The target is a DUF6285 domain-containing protein from Pseudomonadota.

Target sequence: MKSEPSIEELLQAVIEFIENSVIPKLEGHDKFHAHVAKNTLGIVLREIMLLRDYDEKEVARLKNILSKDDNIKELNKLLSEKIRNGEININDDSLKDHLIRTTMAKLSIDQPHYSGYLKGKEDNYPNDSES

Starting binder: MKTAREIIRERYGGSPDPLFDNLIAVAERMPEEKAAELIEKARAAYEGLPFAKSPIYSRRPQLGLKLAFLEELLNS

Structure prediction before any mutation:
């Protein structure tokens, strides 16, 4: 039972309106811009729904790989430094798993219809999505 | 003559996305011929993204390029 629509439900309703009622009635550059607007709202909706959980998992993997507790920005900076200086081997399984999971998570938000992303899901690449 | 590293930084340098810098760091540790192959795959993947040239969208289209890098690393 819901007493009011969530932010996610409101955004989804606007996206559906643009997709189903607006885009089919447009042509030319107006139709292109409507697709851009809808896609942008879709990115925002997926960020709201997914980004916090993805960031937590990213940080957890980074802390394990680097044996260090820090914020996500500093951990990623250190990761790049250790890769460049050879401290972490580019063929290390934990590194590969982490980079794949982070990339798949970001693509699920940014480009969920990208053919490379869909193939990664089909080939059962590691990903943090549980749905 | 430019190295694979120089080409990646010239074409994609300055990205605020830490994942992209992680992947560049990986490419810098790879043999030059393999890095060159990844650059071309990344270019092709980027050009295949919908709305890649739109001035309205965020800079997130580069994420498709990152998957191309990782796919190559996984299959090598």
């Amino acid at each position: 039972m819901k007493s009011e629509p969530s932010i996610e439900e409101l955004l989804q309703a606007v996206i559906e309106f643009i997709e189903n009622s607006v885009i089919p009635k447009l042509e030319g550059h107006d139709k292109f811009h409507a697709h851009v607007a809808k896609n942008t709202l879709g990115i925002v909706l997926r960020e709201i729904m997914l980004l916090r959980d993805y960031d937590e998992k990213e940080v957890a993997r980074l802390k394990n790989i680097l044996s260090k507790d820090d914020n996500i920005k500093e951990l990623n900076k250190l990761l790049s430094e250790k890769i460049r200086n050879g401290e972490i081997n580019i063929n290390d399984d934990s590194l590969k798993d982490h980079l794949i999971r982070t990339t798949m998570a970001k693509l699920s938000i940014d480009q969920p219809h990208y053919s490379g992303y869909l193939k990664g899901k089909e080939d059962n690449y590691p990903n943090d999505s549980e749905s | 003559m430019k190295t694979a590293r120089e080409i990646i930084r010239e074409r994609y340098g300055g990205s605020p996305d830490p994942l992209f810098d992680n992947l560049i760091a990986v490419a810098e540790r790879m043999p030059e011929e393999k890095a060159a192959e990844l650059i071309e795959k990344a270019r092709a993947a980027y050009e295949g993204l919908p709305f890649a040239k739109s001035p309205i969208y965020s800079r997130r289209p580069q994420l498709g390029l990152k998957l191309a890098f990782l796919e190559e690393l996984l299959n090598s």

All structures and binding changes here are computational predictions, and none is confirmed by measurement.

## Round 1

How is binding affected by L63V + L67Y + E71R in the binder's helix 4?

Prediction: Hardly at all, so the parent sequence stays. Position 63 moves from target K106 and D110 to L107 and Q111. Y67 keeps target Y114 and G116 but loses T103 and L107, while R71 hydrogen-bonds to target Y125. Gains and losses may cancel.

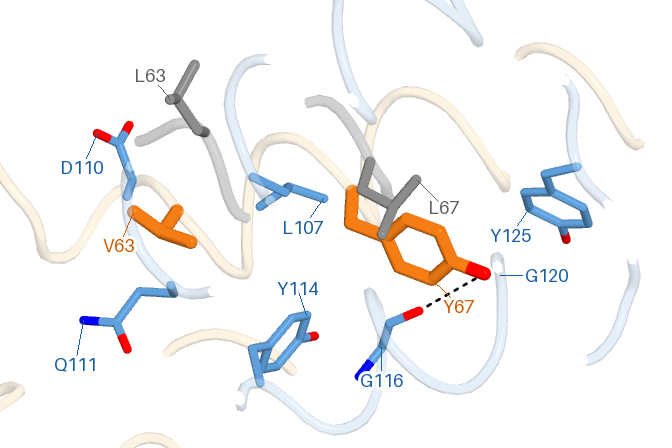
L67Y and L63V near target L107, Q111 and Y114, with old side chains gray, new ones orange and target residues blue. The close-ups each come from a single predicted structure, whose polar contacts are dashed; a bond that most other predictions lack is treated as absent in the text.

## Round 2

How would binding shift with L67F alone?

Prediction: Probably very little, and the parent sequence stands. The binder repositions, and F67 loses leucine's packing against target T103, L107, Y114 and G116. That packing may be dispensable.

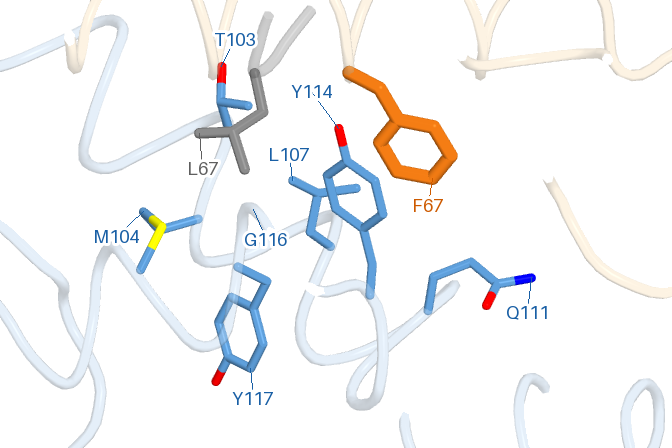
L67F near target T103, L107 and Y114.

## Round 3

Would the loop substitution I56L compromise the binder's hold?

Prediction: Unlikely; the hold probably tightens, and I56L is carried forward. The side chain trades target V36 for H33, while binder D17 gains contact with target K106 and binder K66 with target T103 and D110. Leucine's different branching may let the whole interface settle better.

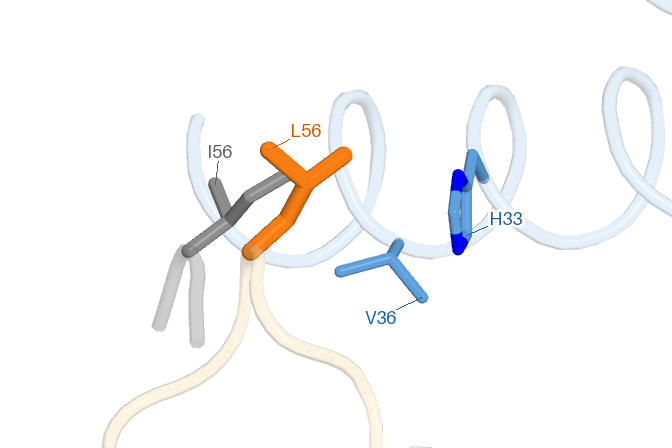
I56L beside target H33 and V36.

## Round 4

Does I24F + M30N + K66L make a stronger or weaker binder?

Prediction: Much weaker, so the set is dropped. Positions 24 and 30 only graze the target, before and after. In helix 4, L66 gives up lysine's packing on target T103 and salt bridge to D110, and binder F51 leaves target F32 and V36. No single substitution can be blamed.

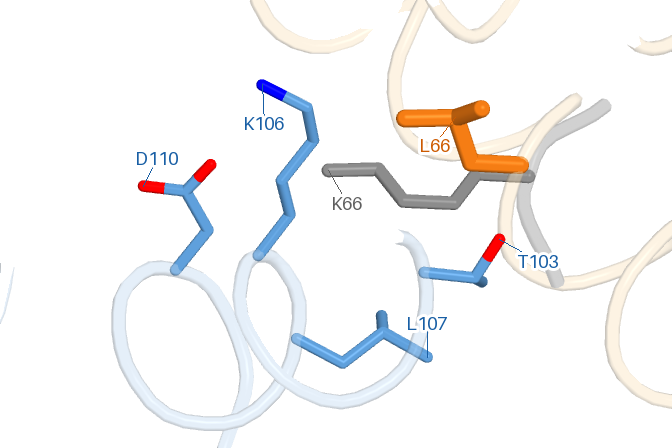
K66L near target T103 and D110.

## Round 5

What does A25K in helix 2 do to binding?

Prediction: It weakens binding and is discarded. Like alanine, lysine lies against target S80, I83 and R84, but binder D21 loses its salt bridge to R84. A long, positive side chain probably crowds and repels that arginine.

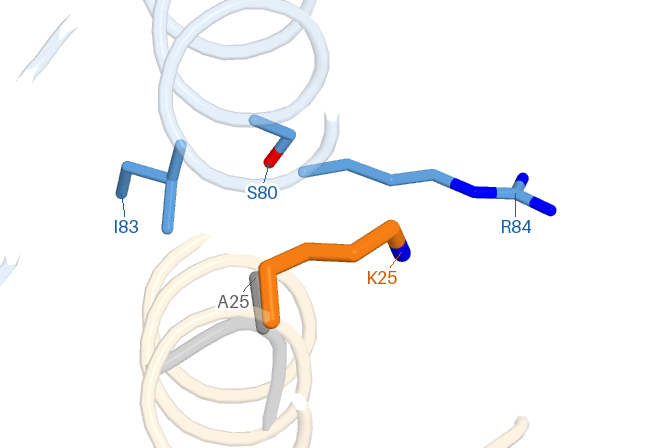
A25K against target S80, I83 and R84.

## Round 6

How would binding shift if the binder's loop took on L49F?

Prediction: It would likely weaken, so leucine stays. L49 only brushes target Q111, whereas phenylalanine packs against Q111 and Y114. The added contact does not explain the decline.

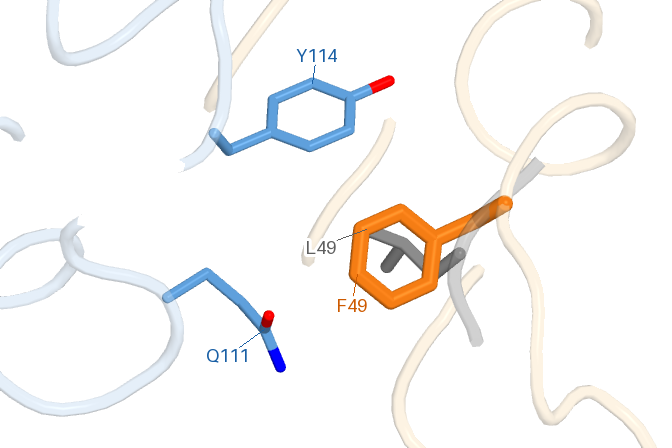
L49F near target Q111 and Y114.

## Round 7

Would E28R in helix 2 loosen the binder's hold?

Prediction: Yes, probably, and it is not kept. Glutamate forms a salt bridge with target R84, while arginine finds no lasting partner. Binder D21 also loses target S80 and R84. Replacing attraction with like charge plausibly unsettles the patch.

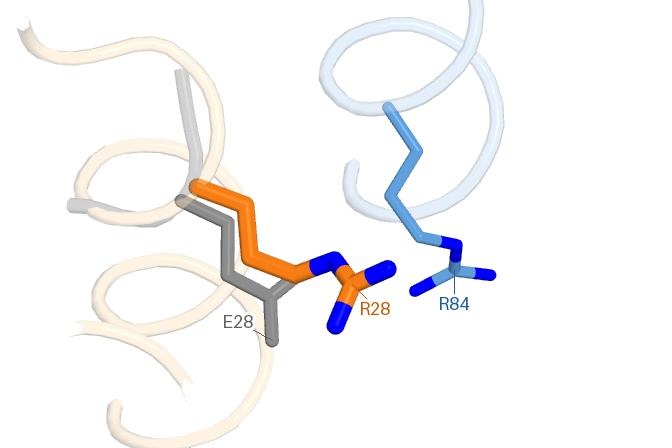
E28R beside target R84.

## Round 8

With K66W, is the binder stronger or weaker?

Prediction: Neither, and the parent sequence is unchanged. Tryptophan forfeits the salt bridge to target D110 but spreads over T103, K106 and L107. Lysine's charge appears replaceable here.

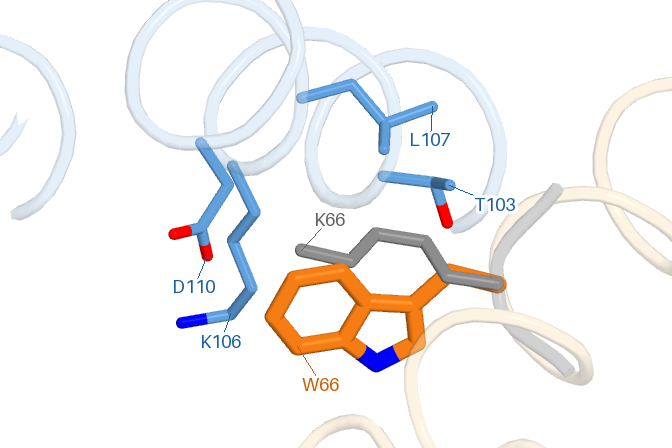
K66W near target T103, K106, L107 and D110.

## Round 9

How is binding affected by L74H in helix 4?

Prediction: Negatively, so it is set aside. Leucine rests against target I100, G120 and Y125, and histidine retains only Y125. Its rigid, polar ring may fit this nonpolar spot poorly.

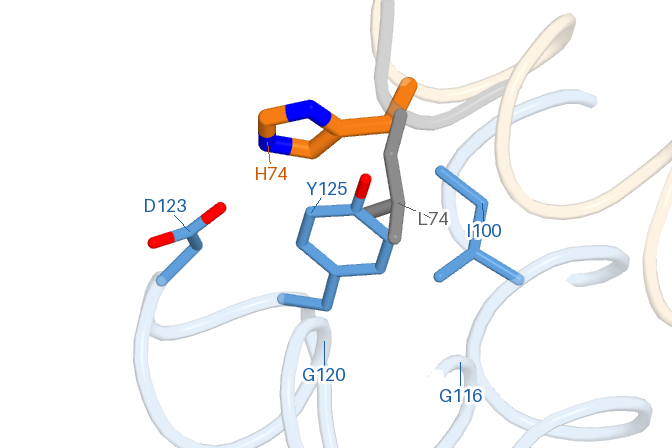
L74H near target I100, G120 and Y125.

## Round 10

How would binding respond to R29V + F51M + L73M?

Prediction: It would probably not shift, and none is adopted. V29 still packs against target I83, R84 and I90, without arginine's hydrogen bond to the R84 backbone. M51 abandons the target patch around F32 and V36, while M73 preserves contact with target K96, L99 and I100. The lost interactions seem expendable in this combination.

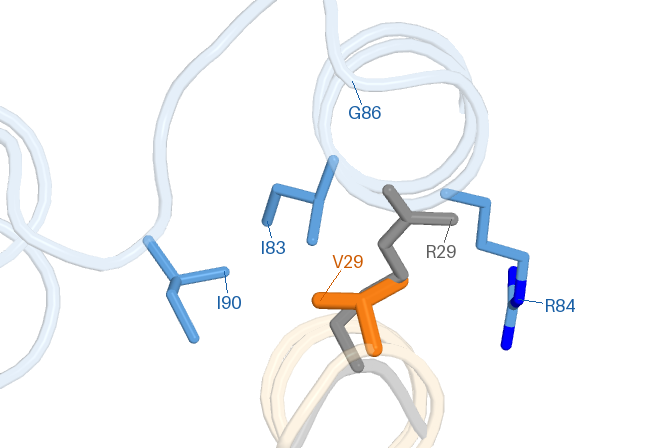
R29V near target I83, R84 and I90.

## Round 11

Would M30L, just after helix 2, compromise the hold?

Prediction: Yes, it likely would, so methionine remains. Both side chains merely skim target I90. Binder K66 loses target T103 and binder L74 gains target N124, but the local contacts offer no clear cause.

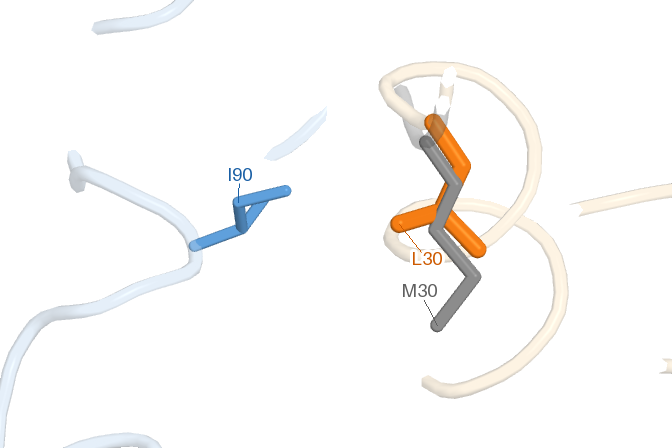
M30L beside target I90.

## Round 12

Would you call the binder stronger or weaker after P18L + E28K + S54R?

Prediction: Weaker, and the parent sequence is retained. The binder shifts, and L18 adds target K73 to proline's contact with N76. However, K28 loses the salt bridge to target R84, and R54 leaves target F32 and V36. The charge reversal echoes round 7, though its share is not isolated.

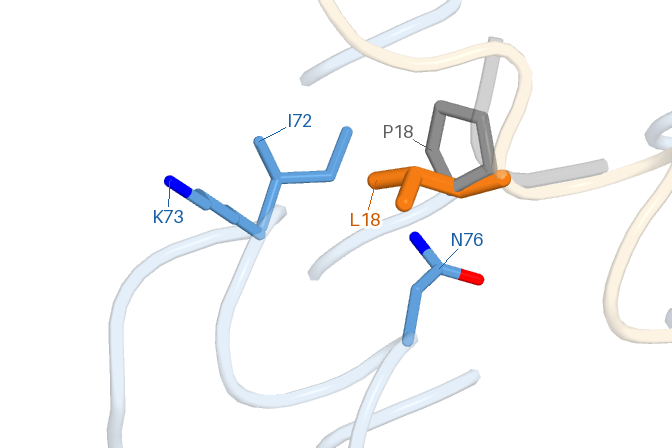
P18L near target K73 and N76.

## Round 13

What effect does D21Q in helix 2 have on binding?

Prediction: A negative one, so aspartate stays. D21 hydrogen-bonds to target S80 and pairs with R84, while neutral glutamine scarcely reaches either. A short, acidic side chain seems suited to serving both.

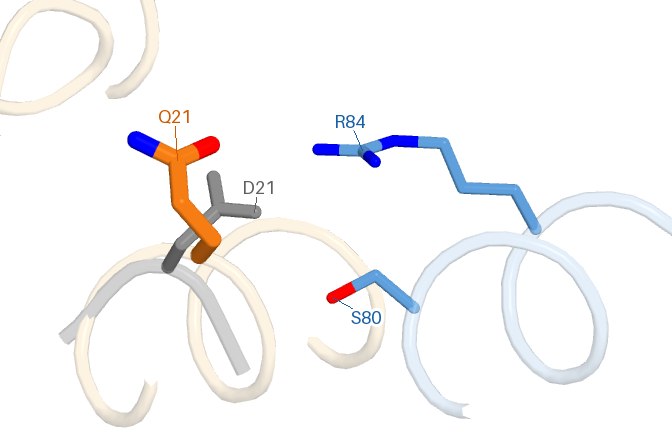
D21Q near target S80 and R84.

## Round 14

How would binding shift with R29K + A35L + L74R?

Prediction: It would probably strengthen, and all three enter the parent sequence. K29 keeps the hydrogen bond to target R84's backbone and the packing on I90, but drops I83 and R84 packing. Position 35, in helix 3, stays off the interface. R74 gives up leucine's packing and only grazes target I100 and M104. Meanwhile, binder K53 engages target F32, H35 and N39. That gain may help, but no substitution can be credited individually.

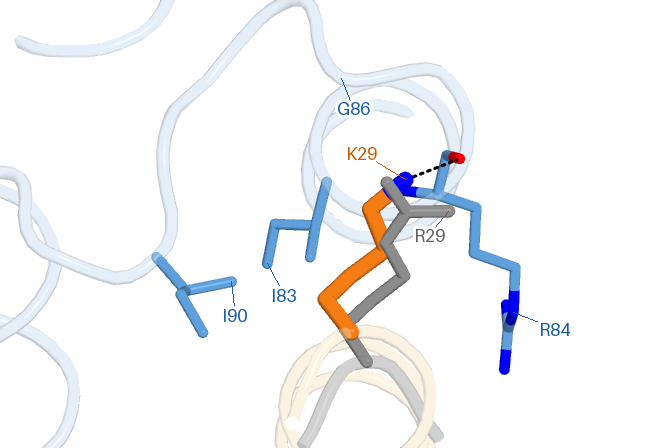
R29K near target I83, R84 and I90.

## Round 15

Would L49D weaken the binder's grip?

Prediction: Yes, probably, and it is discarded. In this parent sequence, L49 lies against target Y114, whereas aspartate only brushes Q111. The binder moves and its K53 contacts vanish. Since phenylalanine also fares worse, a medium-sized aliphatic side chain may fit best.

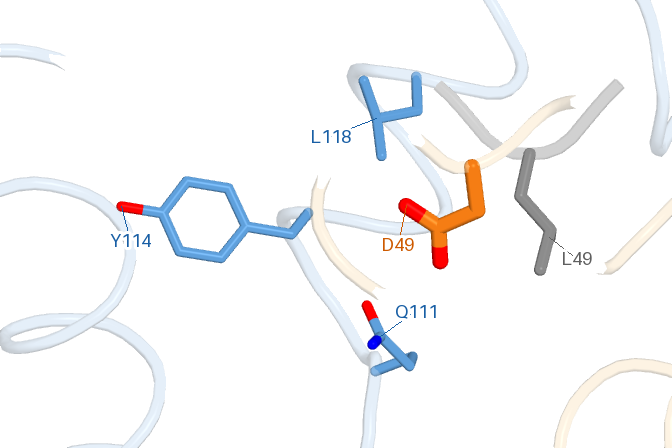
L49D near target Q111 and Y114.

## Round 16

Does K66A leave a stronger or weaker binder?

Prediction: Stronger, and K66A is carried forward. Lysine, its salt bridge already gone in this parent sequence, packs against target T103 and L107. Alanine hardly reaches T103. The binder reseats, losing its K53 contacts but bringing N22 onto target L99, M30 onto target I90 and Y46 onto target Y114. The benefit probably comes from this new seating rather than from relieving a clash, since tryptophan is tolerated in round 8.

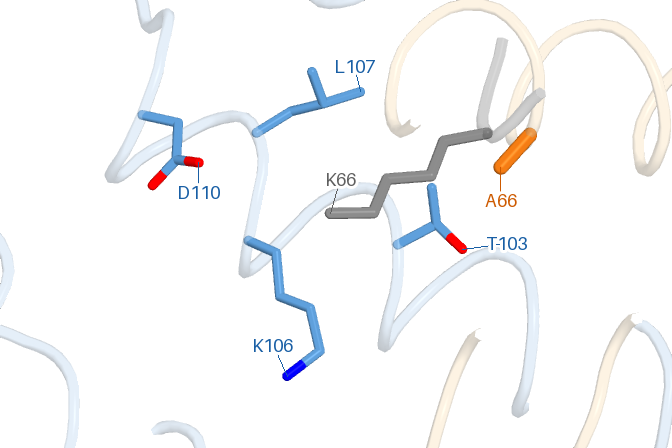
K66A near target T103 and L107.

## Round 17

How is binding affected by A25Q + V26G + A66G?

Prediction: Very negatively, so none is kept. Q25 loses target S80, G26 gives up valine's packing on target I83 and I90, and position 66 remains marginal. The binder shifts, and its N22 loses backbone hydrogen bonds involving target N76 and S80. The glycines may also destabilize helices 2 and 4, but the effects cannot be separated.

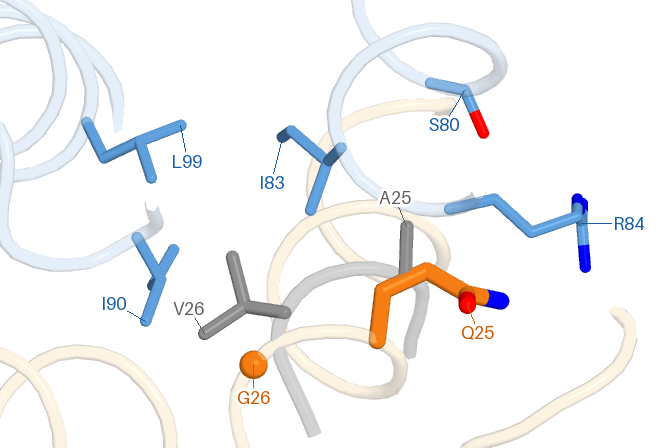
A25Q and V26G near target S80, I83, R84 and I90.

## Round 18

How would binding shift under R60H + L67V + E71N?

Prediction: It would likely weaken, leaving the parent sequence in place. As the binder moves, H60 loses arginine's salt bridge and backbone hydrogen bond with target D110. V67 keeps target L107 but swaps M104 for Y114, and N71 loses glutamate's hydrogen bond to target N124. The polar losses are plausible causes, though neither is tested alone.

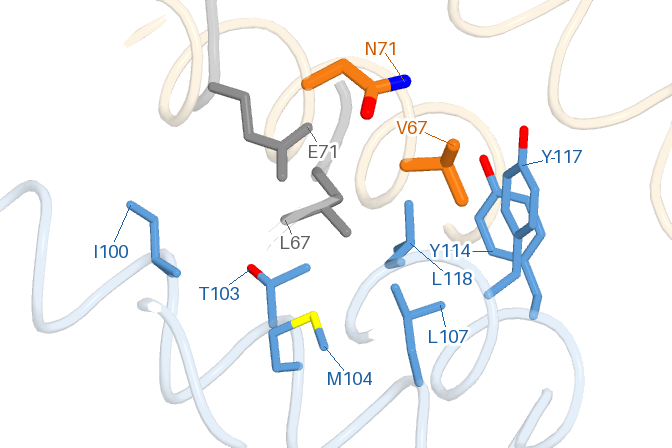
L67V and E71N near target M104, L107 and Y114.

## What this target wants

The best design comes from round 16 and carries R29K + A35L + I56L + K66A + L74R. It is predicted to bind far better than the starting binder, with a confidently modelled interface.

Final binder: MKTAREIIRERYGGSPDPLFDNLIAVAEKMPEEKLAELIEKARAAYEGLPFAKSPLYSRRPQLGLALAFLEELRNS

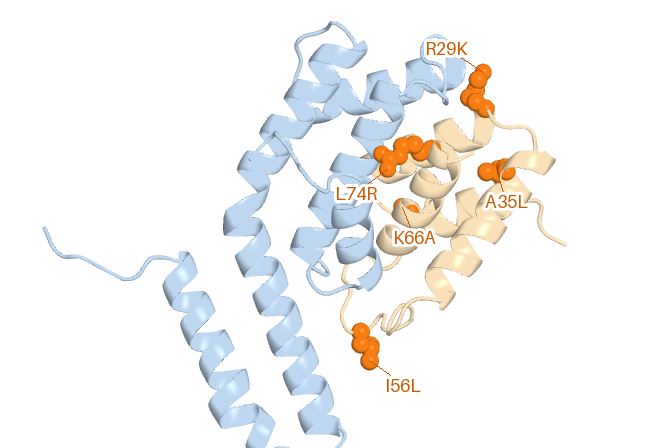
The final complex, with the target pale blue, the binder pale orange and side chains that differ from the start as orange spheres.

In binder helix 2, the predictions favor acidic D21 and E28 around target R84, small A25 between them, and nonpolar V26 against target I83 and I90. Binder N22 supplies hydrogen bonds to target N76 and S80.

In the binder's loops, they favor methionine at 30 and leucine at 49 and 56, modelled against target I90, Y114 and F32 respectively. Binder R59 and R60 meet target D110 with positive charge.

Binder L19, L63, L67 and L70 cover the target stretch from L99 to L107 with nonpolar side chains. Position 67 tolerates an aromatic ring, and 66 does best as alanine.

The predictions argue against positive charge at binder positions 25 and 28, neutralizing 21, leucine at 30, phenylalanine or aspartate at 49, and histidine at 74. Glycines at 26 and 66 are also suspect, though tested only in combination.